# A nanobody against a GAD-related domain

The target is a GAD-related domain-containing protein from Propionibacteriaceae, or possibly one domain of it. Its site is built from helices and loops, with hydrophobic and acidic side chains close together.

Target sequence: MTGPAENEEIVEPFLEFLIDKQGPVLRGPDASPAKIEAWRGKMPELILTWWQEVGFAGFAEGLIWLTDPDEWTDIAADFIPICQVLSPALEPVAHNGPYYPWLRTAFGEMFCWSPVHGAAIRIDPITRLISGRDYARDVADGQPDNGLEAIIVSDRSRFDTIDEHEKPLFRRLLKWLGPVASDTMYALTPAAVVGGPVIEQNFSIEPAEAHVAVLASL

Starting nanobody: DVQLQESGGGSVQAGGSLTLSCTASGLITSSMAYGWYRQAPGKERELIATILPGGFILYKDSVQGRFIITRDNTGDNTKSTVTLQMNRLKPEDTAVYYCNTYDYDTRIRTWGQGTRVTVSS

None of these binders has been made or assayed, so every structure and outcome is a prediction. Numbering runs sequentially along each chain, not by an antibody scheme. Each round makes substitutions in the current lead, the best nanobody so far.

## CDR2 and CDR3 along the target's helices

Problem: Binder L58 rests on target F14 and F17, while binder R107 pairs with target E45, hydrogen-bonds to Q52 and lies near the positive R40. What do L58F and R107Y do together?

Solution: Predicted affinity is lower, and the starting design stays. No reliable binding pose emerges, so contacts cannot tell us which substitution is responsible.

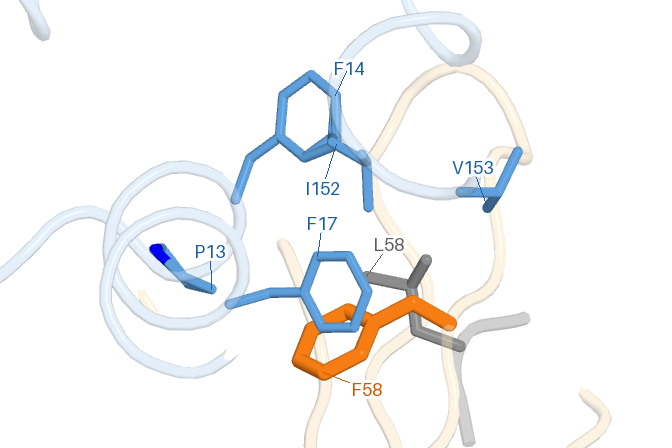
L58F beside target F14 and F17, with the old side chain gray, the new one orange and target residues blue. Here and below, any dashes link polar atoms that lie close in one sampled model; only those that persist from model to model count as bonds in the text.

Problem: Binder R109 touches target V11, hydrogen-bonds to its backbone and forms a salt bridge with E16. What if R109E accompanies L58A, which shortens the side chain on target F14 and F17?

Solution: The pair is predicted to diminish binding sharply, leaving the pose uncertain. Glutamate may repel target E16, and alanine may leave a gap, but the effects cannot be separated.

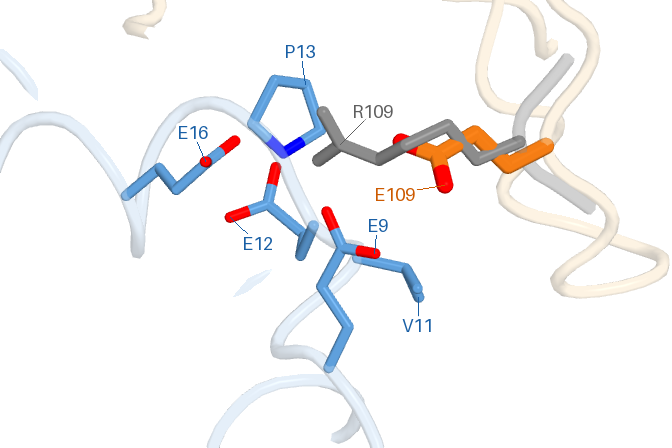
R109E near target V11, E12 and E16.

Problem: In CDR2, F56 lies against target F14 and E149, whereas T29 in CDR1 makes no lasting contact. How does T29S with F56L fare?

Solution: This is a far better predicted binder, and both substitutions enter the current lead. L56 keeps the old partners and adds target D145. Binder L47 gains target P13 and E16, binder T50 also reaches P13, and binder R107 no longer sits near target R40. The smaller leucine may let the surfaces settle closer, although its effect is not isolated from T29S.

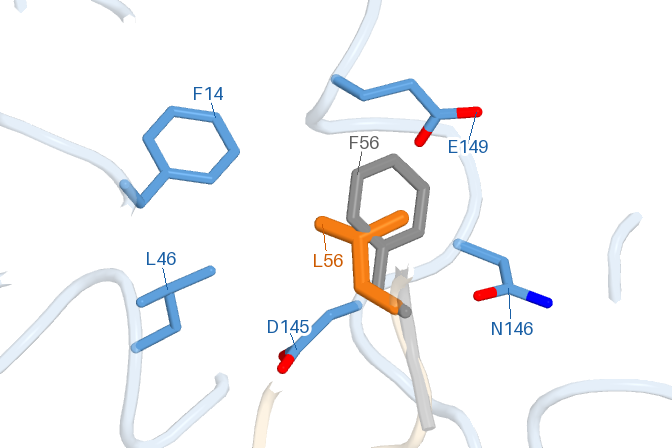
F56L among target F14, D145 and E149, with the old binder laid onto the new pose.

Problem: Nearby, binder L52 touches target F14 and L46. What follows from L52P?

Solution: Predicted affinity is much lower. Proline keeps only target F14, while binder L47 and T50 lose target P13, and T50 loses F17 as well. The short, rigid ring probably fills less space and may distort CDR2.

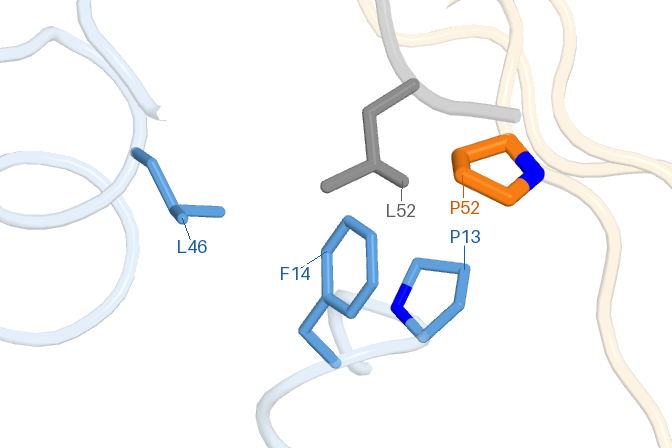
L52P beside target P13, F14 and L46.

Problem: Binder L58 now contacts target F14, F17 and I152, and Y102 in CDR3 covers target V11, E12 and P13. What should we expect of L58F with Y102I?

Solution: Together they are predicted to destabilize the complex greatly, and no dependable pose is found. Crowding at binder position 58 and loss of the flat ring at 102 are both plausible causes.

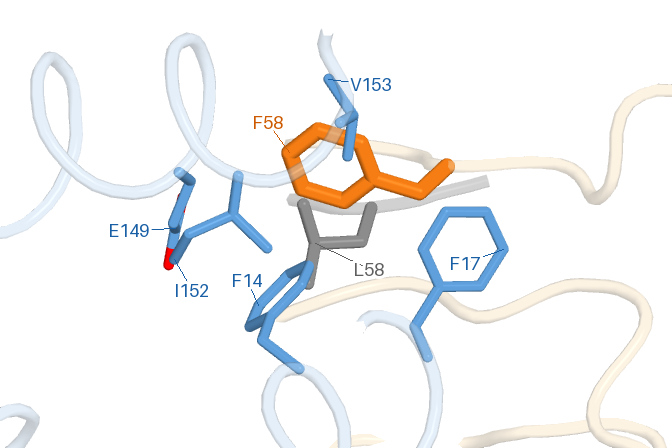
L58F against target F14, F17 and I152.

## The polar rim

Problem: Binder Y59 only grazes target F17, while binder R107 now lies on target Q52 and pairs with E53. Where do Y59E and R107L take us?

Solution: The result is a poorer predicted binder. E59 still grazes target F17, L107 merely brushes target I10, and binder L47 and T50 lose some packing. Leucine may suit this polar patch badly, or the added acid may be unwelcome on an acidic target.

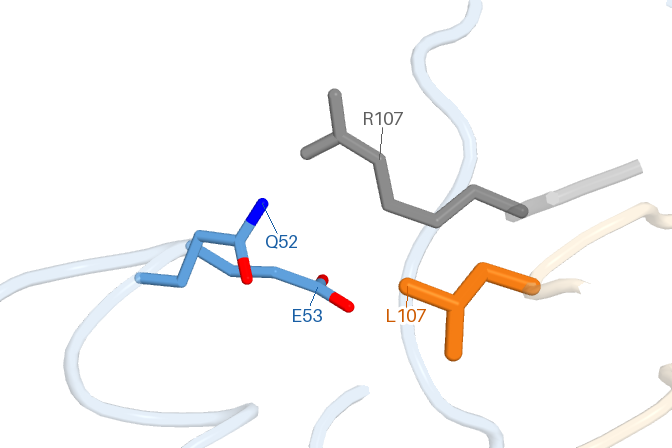
R107L with target Q52 and E53.

Problem: Take the same arginine, still beside target Q52 and E53. What does R107Y do alone?

Solution: Predicted affinity is about the same, and the current lead keeps arginine. Y107 touches and hydrogen-bonds to target Q52, and binder Y102 gains a hydrogen bond to target E53. These may offset the missing salt bridge.

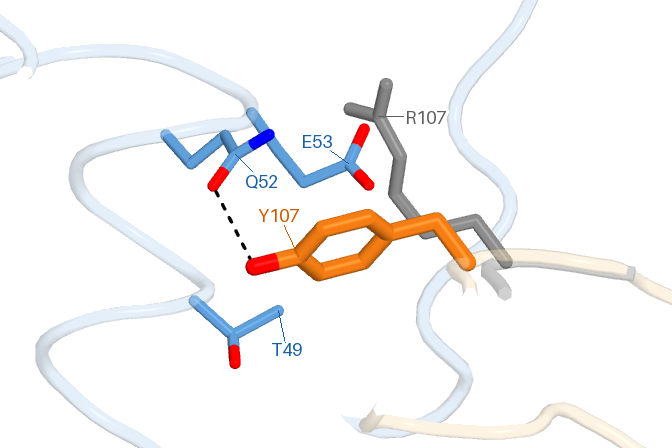
R107Y near target T49, Q52 and E53.

Problem: Binder L56 meets target F14, D145 and E149, and binder Y102 spans target V11 to P13. How about L56I with Y102N?

Solution: Predicted affinity is far lower, with no trustworthy pose to inspect. Asparagine may cover too little surface, or isoleucine's branch near the backbone may fit poorly.

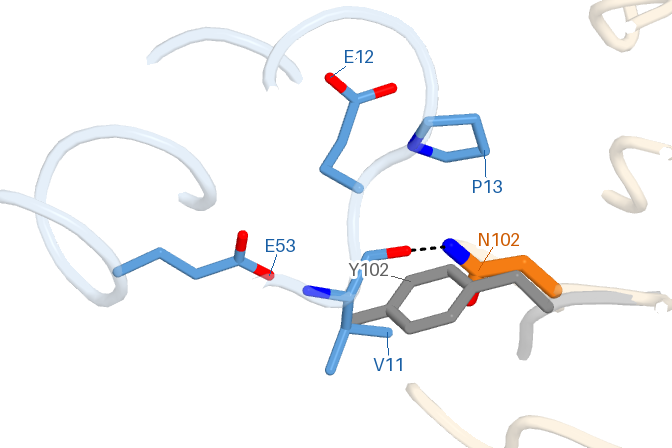
Y102N beside target V11, E12 and P13.

Problem: Binder G54 skims the target loop at G142, Q143 and D145. What happens with G54Y?

Solution: It is predicted to diminish binding greatly. Tyrosine settles on target Q143, but binder L47 and T50 lose target P13, and binder Y104 loses target L46. Bulk at the edge may pry the central contacts apart.

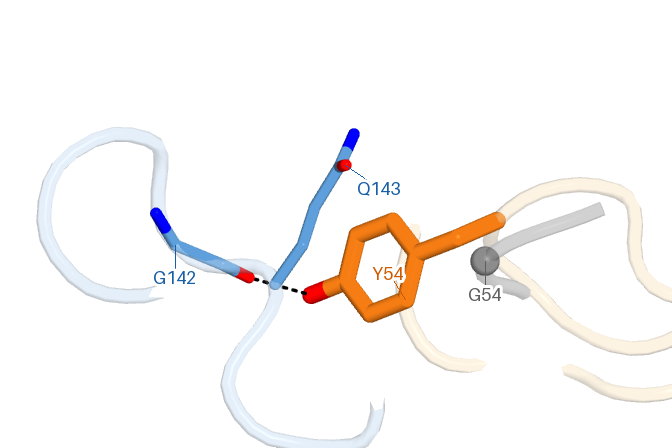
G54Y by target G142 and Q143, with the old binder laid onto the new pose.

Problem: Binder R109 still has its packing and backbone hydrogen bond at target V11, plus its salt bridge to E16. What comes of R109Q?

Solution: This substitution is predicted to boost binding, and it joins the current lead. Q109 stays against target V11 without either polar bond, and binder L52 gains target P13. The contacts do not fully explain the gain, though exposed salt bridges often contribute little because water competes for both charges.

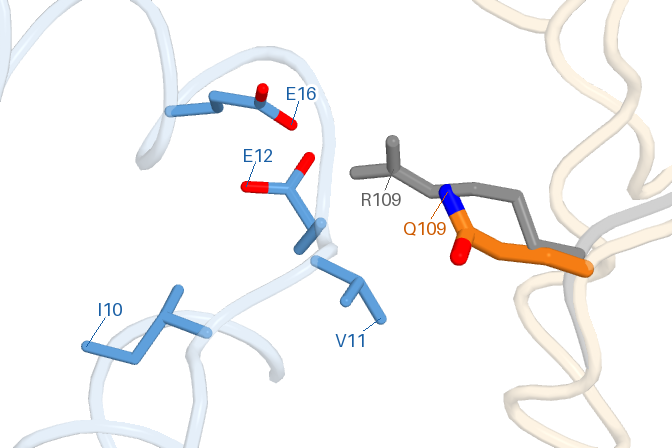
R109Q next to target V11 and E16.

## The surface around target P13, F14 and F17

Problem: Binder L52 now touches target P13, F14 and L46, and binder Y102 remains over target V11 to P13. What is the effect of L52Y with Y102G?

Solution: We get a much poorer predicted binder whose placement is unresolved. Tyrosine may overfill the leucine's space, while glycine removes a whole side chain and may loosen CDR3.

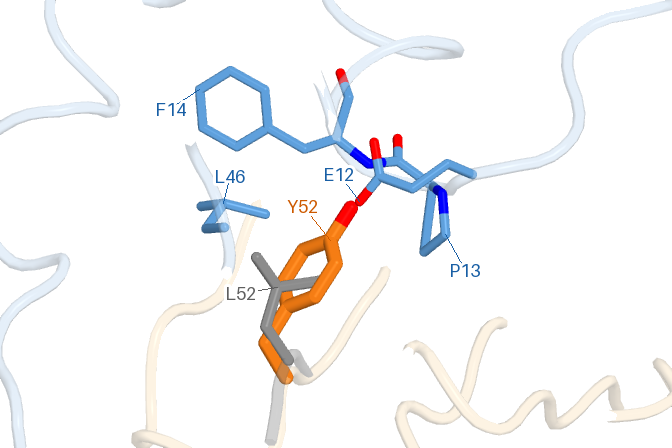
L52Y near target P13, F14 and L46, with the variant laid onto the earlier design's pose.

Problem: Binder L58 sits on target F14, F17 and I152. Does moving its branch, through L58I, matter?

Solution: Predicted affinity is essentially unchanged, and leucine stays. Isoleucine reaches the same partners, suggesting that either shape fits at this size.

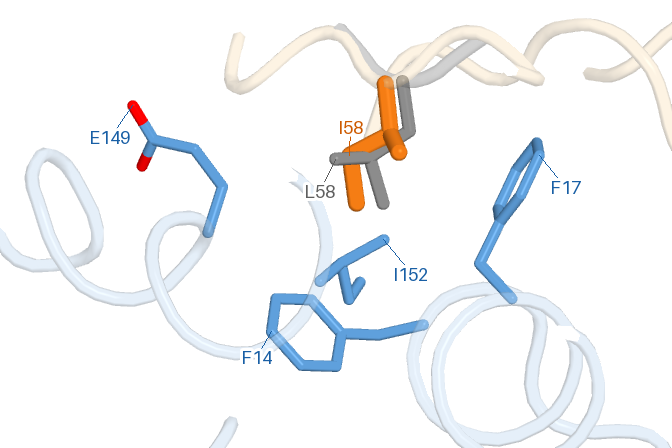
L58I against target F14, F17 and I152.

Problem: Binder Y104 hydrogen-bonds to target E12 and leans on E12, L46 and T49. What if Y104N is combined with L52N, at the leucine on target P13, F14 and L46?

Solution: The combination is predicted to destabilize the complex. N52 retains only target F14, and N104 scarcely reaches target E12 and T49. The pose shifts, so binder R45, T50 and G54 gain contacts with target P4, F14 and Q143 respectively, while binder Q109 leaves target V11. The small polar side chains probably cannot replace the lost hydrophobic packing.

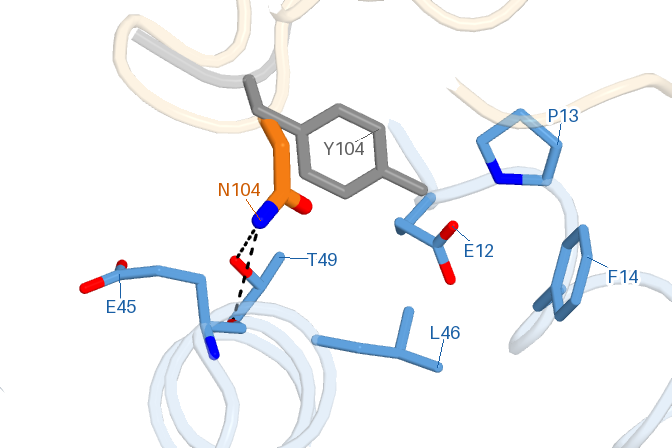
Y104N among target E12, L46 and T49.

Problem: Return to binder Y104 on target E12, L46 and T49, and binder L58 on target F14, F17 and I152. How does Y104W with L58I compare?

Solution: Predicted affinity is much lower, and no convincing pose appears. Since L58I alone changes little, tryptophan is the likelier cause, perhaps through its bulk or its lack of a hydroxyl.

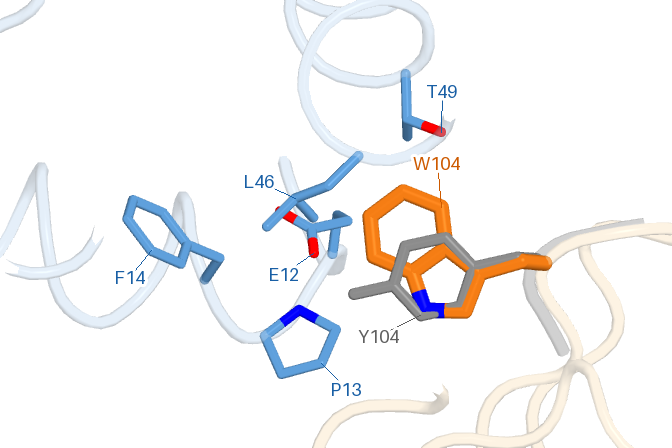
Y104W near target E12, L46 and T49, with the variant laid onto the earlier design's pose.

Problem: L58F alters the contact with target F14, F17 and I152, and Y102S the contact with target V11 to P13. What do they give together?

Solution: They make a far poorer predicted binder, without a well-defined pose. Serine probably covers much less than tyrosine, though the larger side chain at 58 may share the blame.

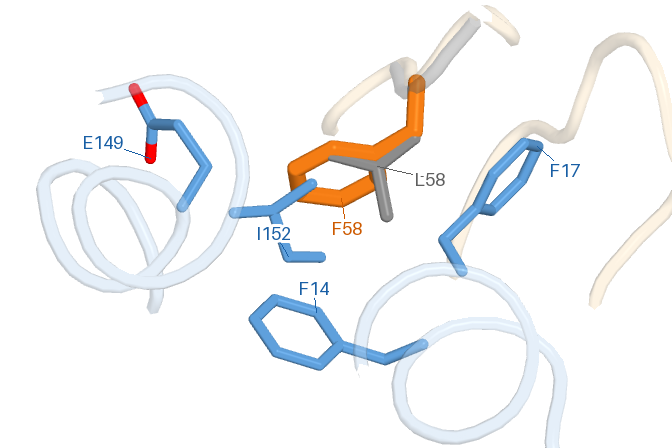
L58F by target F14, F17 and I152, with the variant laid onto the earlier design's pose.

Problem: Binder T50 nestles against target P13 and F17. What does T50K bring on this acidic target?

Solution: It is predicted to destabilize the complex severely. Lysine forms a salt bridge with target E149, but in a different pose. Presumably a long, charged side chain cannot fit where threonine sits.

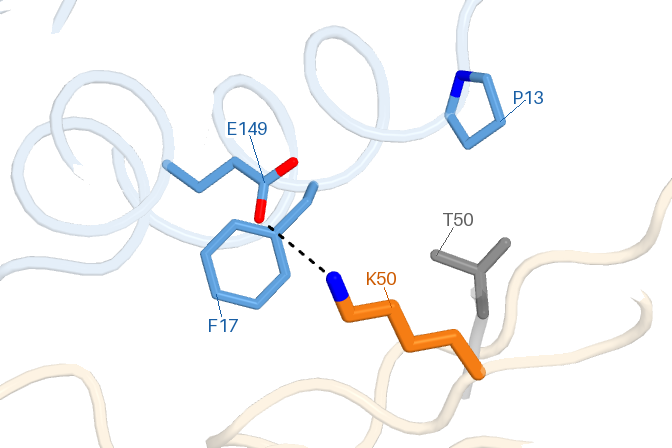
T50K with target P13, F17 and E149.

## The whole interface

The best design carries T29S, F56L and R109Q. Its predicted affinity is far higher than the starting nanobody's, and its interface is modelled with confidence.

Final sequence: DVQLQESGGGSVQAGGSLTLSCTASGLISSSMAYGWYRQAPGKERELIATILPGGLILYKDSVQGRFIITRDNTGDNTKSTVTLQMNRLKPEDTAVYYCNTYDYDTRIQTWGQGTRVTVSS

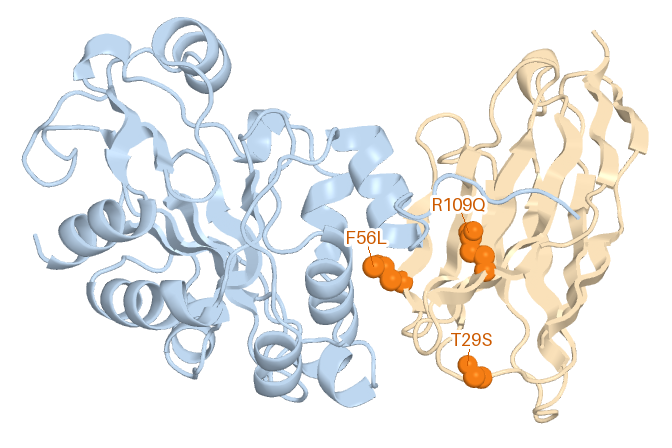
The final complex, with the target pale blue, the binder pale orange and side chains that differ from the start as orange spheres.

So what does this target want? The predictions favor close hydrophobic packing over target P13, F14 and F17, supplied by binder L47, T50, L52, L56 and L58, with isoleucine acceptable at 58. They also favor keeping tyrosine at binder positions 102 and 104, although neither is ever changed alone.

Around that center, binder Y37, K60 and D61 make modelled polar bonds with target E16, D20 and K21 respectively, but no round varies them. Glutamine is preferred to arginine at binder position 109, and either arginine or tyrosine serves at 107.

The predictions argue against lysine at binder position 50, proline at 52 and tyrosine at 54. Paired substitutions add more tentative warnings against phenylalanine or alanine at 58, tryptophan at 104 and new negative charge at 59 or 109.